Designing a minibinder for a HAD hydrolase family protein

The target is a HAD hydrolase family protein from the Terrabacteria group.

Target sequence: MSQLKLHNPGRVALLATDVDGVLTDGGMYFGPHGQAMKRFDVKDGYGLKMLQRSGVPVAWITADDSAITRARAEALRIDVVRNGVAEKLEALIQVARQLDCGMDAVVYMGDDLNDLPVCGKVGSFVAVADAVEQVHRVADAVTSAPGGYGAVRQVCEAIIEHNRRFG

Starting binder: SNIAKLPQEDKIMLATLAQFMRDSVTMIEGAADQYDKAAAEDGGNKGDMKFHAELIEELQEDYDYFSDKFEAIMAK

Here is the predicted structure of the unmutated complex.
Amino acid sequence: MSQLKLHNPGRVALLATDVDGVLTDGGMYFGPHGQAMKRFDVKDGYGLKMLQRSGVPVAWITADDSAITRARAEALRIDVVRNGVAEKLEALIQVARQLDCGMDAVVYMGDDLNDLPVCGKVGSFVAVADAVEQVHRVADAVTSAPGGYGAVRQVCEAIIEHNRRFG
Amino acid sequence: SNIAKLPQEDKIMLATLAQFMRDSVTMIEGAADQYDKAAAEDGGNKGDMKFHAELIEELQEDYDYFSDKFEAIMAK
């Protein structure tokens, strides 16, 4: 059973997430030529597929600009991807406008200090279980799973359940 | 084609594609289980059955896409 309660006043129309520390564990896996790997969880992939099929687009907003992240986004057919982002809130506002989505219909998932400007600006700000303490203190909800281990799946299921109340 | 002689980026992409194919199979199995649950509900849950059947079709298309890319690299 999901214990997440979303605070959106109506139907959720966008899930936006960071990548590192949310879809991944935030680990840096280096080879001789730089970062060589990221680990993604299949449970999150399935959650995102179900959410997209339910009619809720997904956006990734990330400082990362690696080929690995682009390959994962392509594999999951992520609706909007913003790579190399320095200012998460500004990018999110642009994505919401692109999708004709009010900010109160957004769920945003974050884990670290650079996500804080989004708090209070979206319908629900959700922290992963292993997010930094400052993020936990201001989040509207917190997942039971850590980043990269099913946290996104939990939020996808919570959105689907939340939206059933609004038809 | 001899995998050991491929460029390092191709070796990484082969491993990535293999993982995506395995993930697709895992998700197809999950969606098939959910389809069967929906079909077993009293009177059949036609909406959920359709949802999961269409998801299975999408996941099969994803698998084929990854398989085609994998084979293209192996043919180098």
């Amino acid at each position: 059973m999901s214990q997440l309660k979303l605070h959106n006043p109506g139907r959720v129309a966008l899930l936006a997430t960071d990548v590192d520390g949310v879809l991944t564990d935030g680990g840096m896996y280096f080879g001789p030529h730089g970062q060589a790997m990221k680990r993604f969880d299949v449970k999150d992939g399935y959650g995102l597929k179900m959410l997209q099929r339910s009619g809720v687009p997904v956006a990734w907003i990330t400082a990362d600009d690696s080929a690995i992240t682009r390959a994962r986004a392509e594999a999951l057919r992520i609706d909007v991807v913003r790579n190399g982002v320095a200012e998460k809130l500004e990018a999110l506002i642009q994505v919401a406008r692109q999708l004709d989505c009010g900010m109160d219909a957004v769920v945003y998932m974050g884990d670290d200090l650079n996500d804080l400007p989004v708090c209070g600006k979206v319908g629900s700000f959700v922290a992963v279980a292993d997010a930094v303490e400052q993020v936990h203190r201001v989040a509207d909800a917190v997942t039971s799973a850590p980043g990269g281990y099913g946290a996104v799946r939990q939020v996808c299921e919570a959105i689907i359940e939340h939206n059933r109340r609004f038809g | 084609s001899n995998i050991a002689k491929l460029p390092q980026e191709d070796k990484i992409m082969l491993a990535t594609l293999a993982q995506f194919m395995r993930d697709s199979v895992t998700m197809i199995e999950g969606a098939a289980d959910q389809y069967d649950k929906a079909a077993a509900e009293d009177g059949g849950n036609k909406g959920d059955m359709k949802f999961h059947a269409e998801l299975i079709e999408e996941l099969q298309e994803d698998y084929d896409y990854f398989s085609d890319k994998f084979e293209a690299i192996m043919a180098k």

All structures and binding effects here come from computer modelling, not from measurement.

1. What does Q34->N + S67->Y do to the starting binder? The modelled interface improves. In the binder's first helix, Q34 only grazes target Y46, whereas the shorter N34 hydrogen-bonds to it. Position 67, in the second helix, makes no lasting contact with either side chain. The new bond is the likelier cause, though neither change is tested alone. Both are kept, and this variant becomes the baseline, the best design so far.

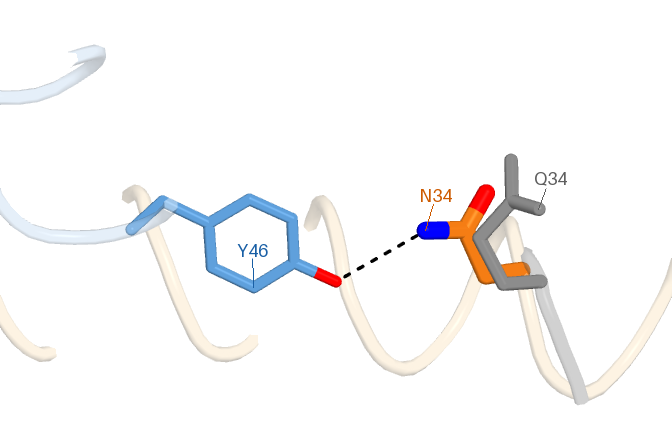
Q34->N beside target Y46, with the old side chain gray, the new one orange and target residues blue. These views use one predicted model apiece and draw its polar contacts as dashes; the description keeps to bonds found in a majority of the models.

2. How does L55->A fare in the second helix? Predicted affinity falls sharply. Binder L55 rests against target Y46 and R53, and with alanine the binder has no reliable placement. A methyl group probably leaves too much of this space empty.

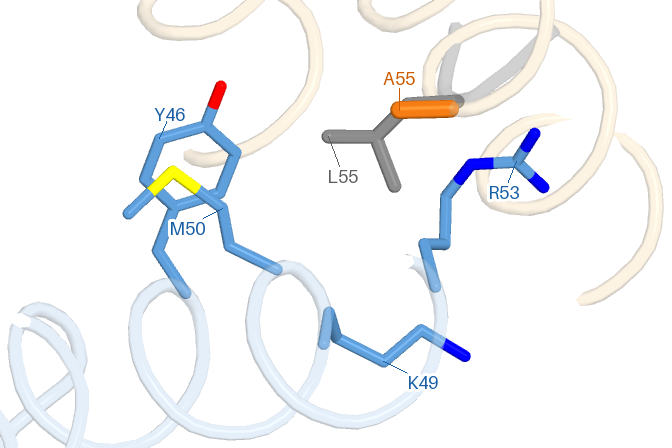
L55->A with target Y46, K49, M50 and R53.

3. What happens with H52->F, a turn earlier in that helix? Predicted affinity stays about level. Histidine already lies against target M50 and phenylalanine does likewise, so the binder gains no new partner. The baseline keeps H52.

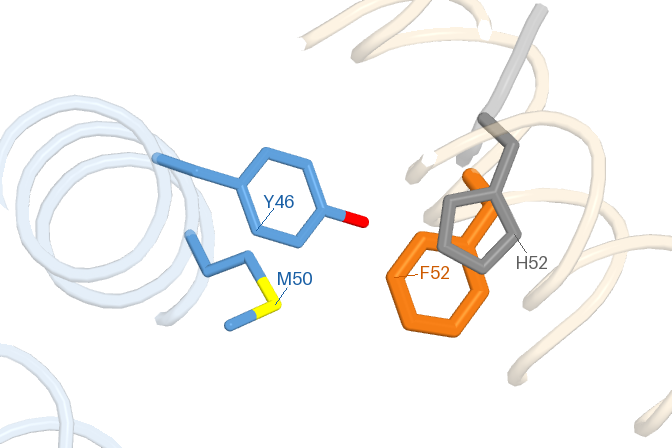
H52->F near target Y46 and M50.

4. What is the effect of G30->M in the first helix? Predicted affinity rises, and M30 joins the baseline. Glycine hardly reaches target Y46, while methionine lays a flexible, nonpolar side chain against it. That packing, perhaps helped by methionine's greater preference for helices, seems to outweigh a lost contact between binder F20 and target R72.

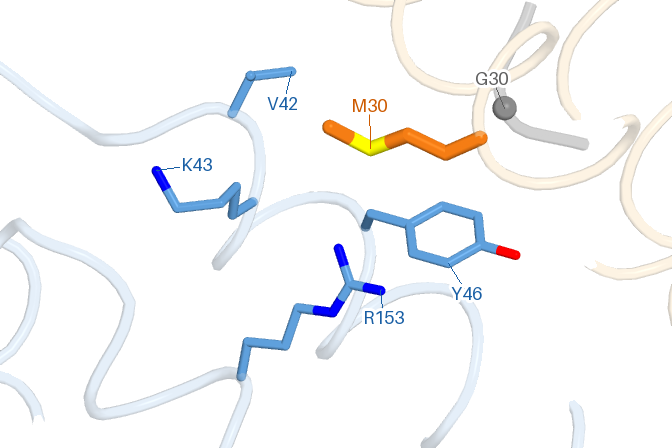
G30->M with target V42, K43, Y46 and R153.

5. How does the binder respond to T26->Q + L55->Q? The predicted effect is neutral, and the baseline stands. Binder Q26 touches target V42 as threonine did. Q55 retains leucine's contact with target Y46 and hydrogen-bonds to K49, which leucine simply lay against. The binder also shifts: its I3, Q8 and I12 meet target H33, G34 and Q35, while its M27 leaves V42 and its M30 and N34 leave Y46. Gains and losses may cancel.

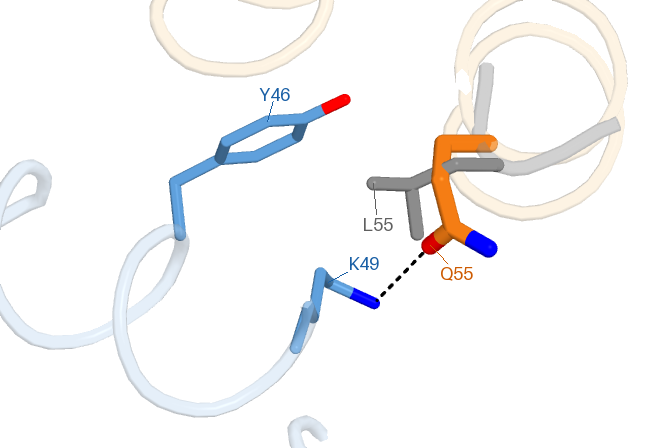
L55->Q with target Y46 and K49, the old binder laid onto the new pose.

6. What follows from E58->Y in the second helix? The modelled interface deteriorates. Binder E58 forms salt bridges with target K49 and R53. Tyrosine lies against both and reaches Q52, but has no charge to pair with them, which probably explains the decline. Binder D23 and M27 also lose touch with target V42.

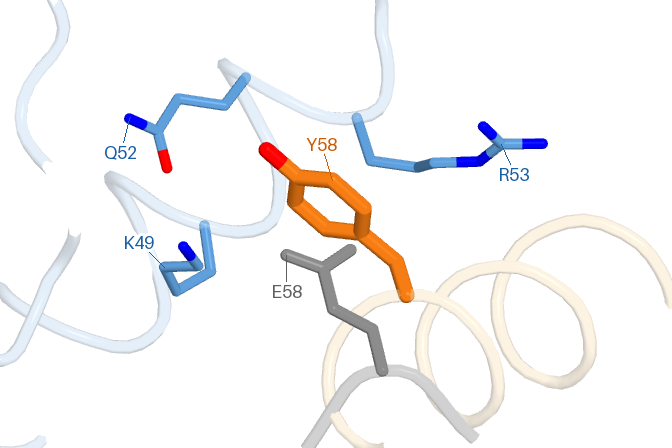
E58->Y with target K49, Q52 and R53.

7. Does G43->E, in the binder's loop, make a difference? Predicted affinity is essentially unchanged. Neither residue keeps contact with the target, so the added charge has no partner there. Binder F20 regains target R72 without evident benefit, and G43 stays.

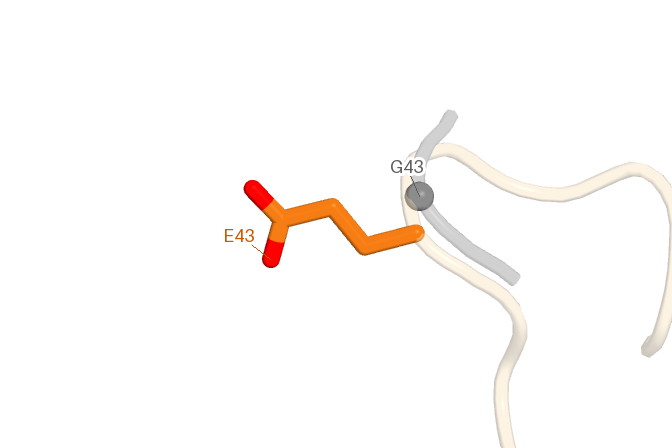
G43->E, with no target residue close enough to draw.

8. Where does M30->Q + F51->I lead? Predicted affinity decreases. Binder Q30 still meets target Y46, though with a more polar side chain. In the second helix, the ring of F51 covers target M50, R53 and S54, whereas isoleucine only skims M50 and R53. That lost coverage is a plausible cause, but either change could contribute.

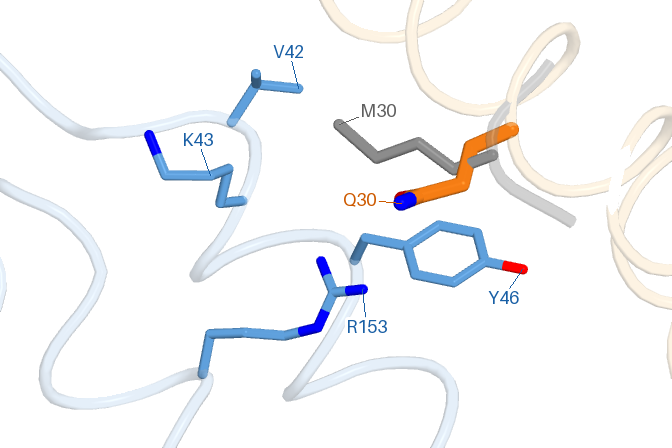
M30->Q with target V42, K43, Y46 and R153.

9. What comes of F66->Y, late in the second helix? The predicted effect is negative. Like phenylalanine, tyrosine sits against target A75, and it adds a hydrogen bond to that residue's backbone. The contacts alone do not explain the decline; the bond may fail to repay the cost of stripping water from the hydroxyl.

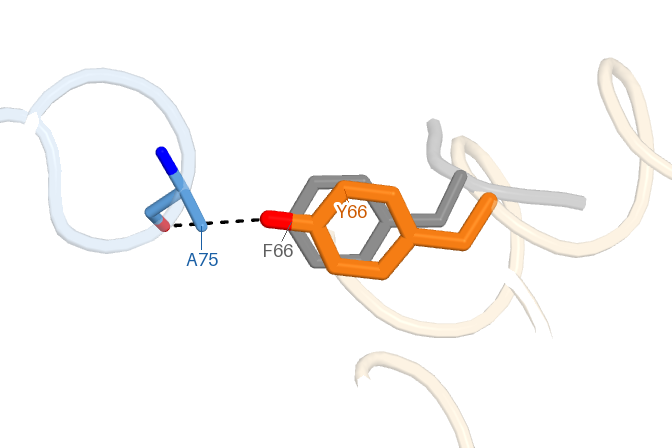
F66->Y beside target A75.

10. How does F51->A + E58->L compare with the baseline? The modelled interface deteriorates greatly. Binder A51 loses target M50 and S54 and scarcely reaches R53. L58 touches target K49 and R53 but cannot form salt bridges. Farther away, binder D23, T26 and M27 all come off target V42. The losses at 51 and 58 echo variants 8 and 6, although their shares cannot be separated here.

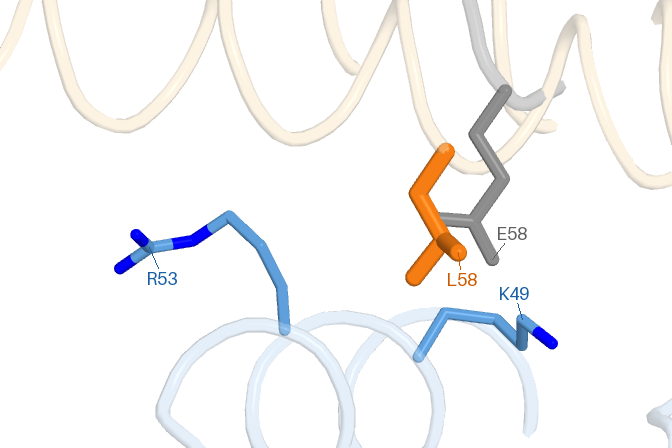
E58->L with target K49 and R53.

11. What about M30->V + A31->Y in the first helix? Predicted affinity drops steeply. Binder M30 and A31 both sit against target Y46, and the variant has no convincing binding position. Branched valine suits a helix less well than methionine, and tyrosine may be too large for alanine's place. Either could be responsible.

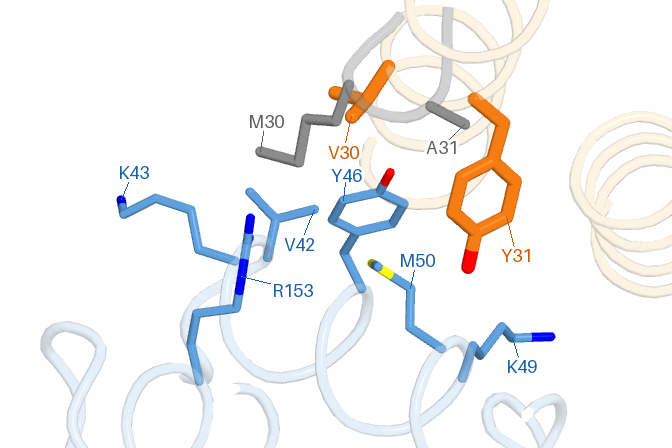
M30->V + A31->Y with target V42, K43, Y46, K49, M50 and R153.

12. What does M27->P do in the same helix? The predicted effect is strongly negative. Binder M27 spans target V42, G45 and Y46, and with proline the binder's placement becomes uncertain. Proline lacks both methionine's reach and the backbone NH a helix needs, so it probably disturbs packing and fold together.

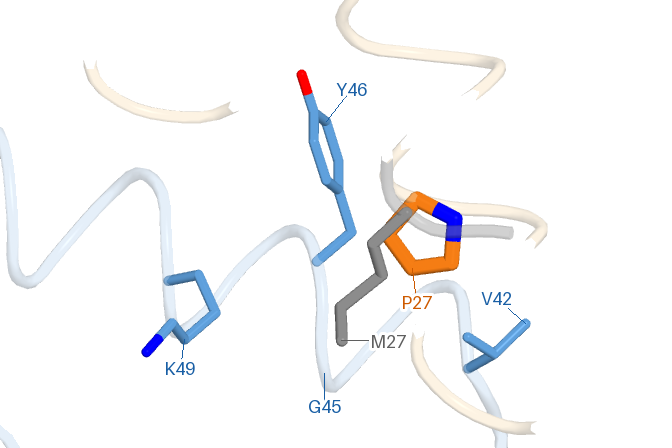
M27->P with target V42, G45, Y46 and K49, the variant laid onto the earlier design's pose.

13. How does H52->F fare on the present baseline? Predicted affinity increases, and F52 is carried forward. Here binder H52 only brushes target Y46, so phenylalanine supplies a nonpolar contact with target M50 that is otherwise missing. In variant 3, histidine already made that contact. The two baselines differ only by G30->M, which suggests that the value of F52 depends on its surroundings.

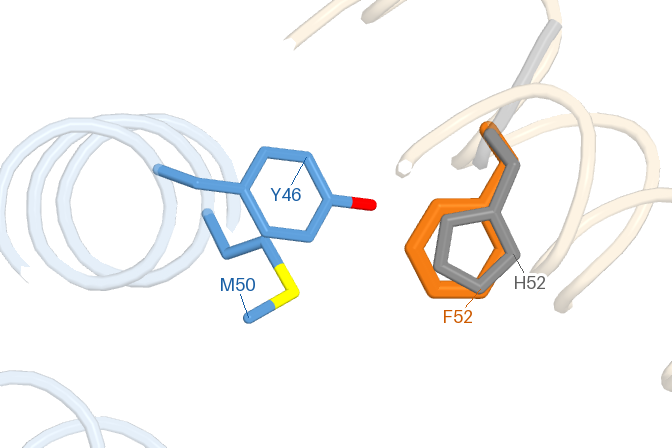
H52->F with target Y46 and M50.

14. What results from K37->E + Y65->S? The modelled interface is about as good as before. In this baseline, neither binder position holds a contact with the target, and the replacements add none, which may be why they matter little. Binder E54 loses some packing against target R53. Neither change is kept.

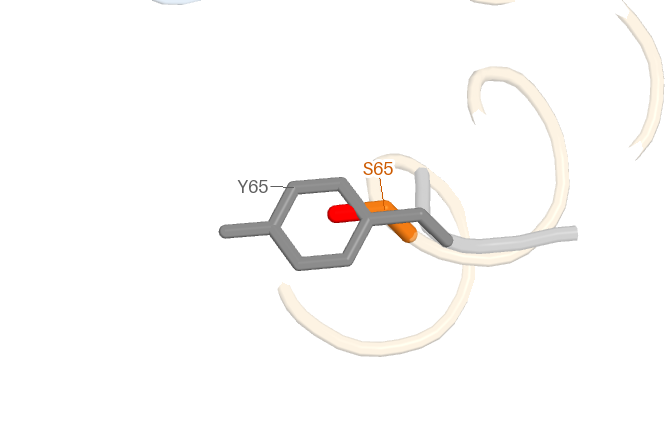
Y65->S, with no target residue near enough to show.

15. What is the effect of L55->Y? Predicted affinity falls a long way. Binder L55 nestles among target Y46, K49 and M50. Tyrosine keeps these neighbors, adds R53 and hydrogen-bonds to the backbone of Y46 and M50, while binder E54 loses packing against R53. The added contacts do not account for the fall, but the ring may crowd a site suited to a medium-sized side chain.

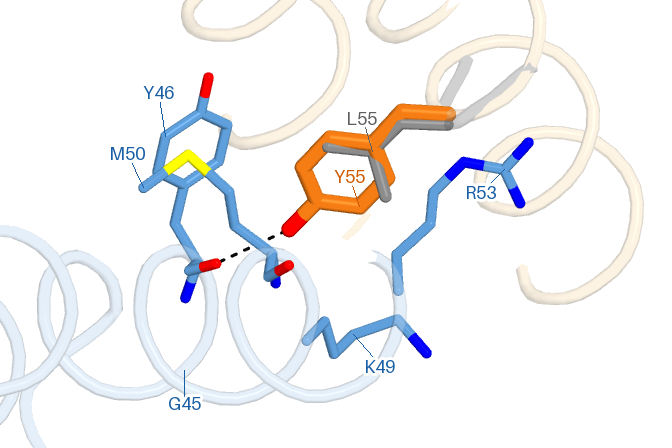
L55->Y with target G45, Y46, K49, M50 and R53.

The best design is variant 13, which carries G30->M + Q34->N + H52->F + S67->Y. Its interface is modelled with confidence, and its predicted affinity is far above that of the starting binder.

Final binder: SNIAKLPQEDKIMLATLAQFMRDSVTMIEMAADNYDKAAAEDGGNKGDMKFFAELIEELQEDYDYFYDKFEAIMAK

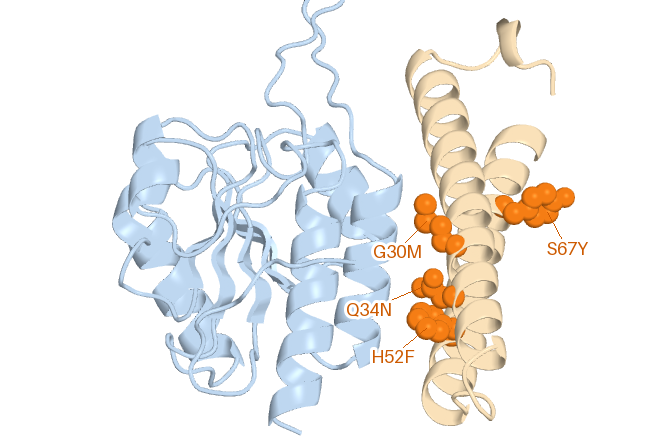
The final complex, with the target pale blue, the binder pale orange and side chains that differ from the start as orange spheres.

The predictions favor a binder that surrounds target Y46 and covers nearby V42 and M50. In the binder's first helix, that means methionines at 27 and 30, probably a small residue at 31, and a hydrogen-bonding asparagine at 34. In the second, they favor phenylalanines at 51 and 52 and a medium-sized residue at 55: leucine serves, and glutamine is tolerated alongside T26->Q in a shifted pose.

The target's basic residues are matched by acids on the binder. E58 pairs with target K49 and R53. D23 with R72, D48 with R164, E54 with R53, and D62 with K49 and R77 follow the pattern, though these are never varied. Binder F20 and F66 cover target A75, and phenylalanine is preferred to tyrosine at 66.

The predictions argue against proline at binder position 27, alanine or tyrosine at 55, removing the charge at 58 and, less certainly, shrinking 51. The changes tried at 37, 43 and 65 matter little, and an extra hydrogen bond does not by itself raise predicted affinity.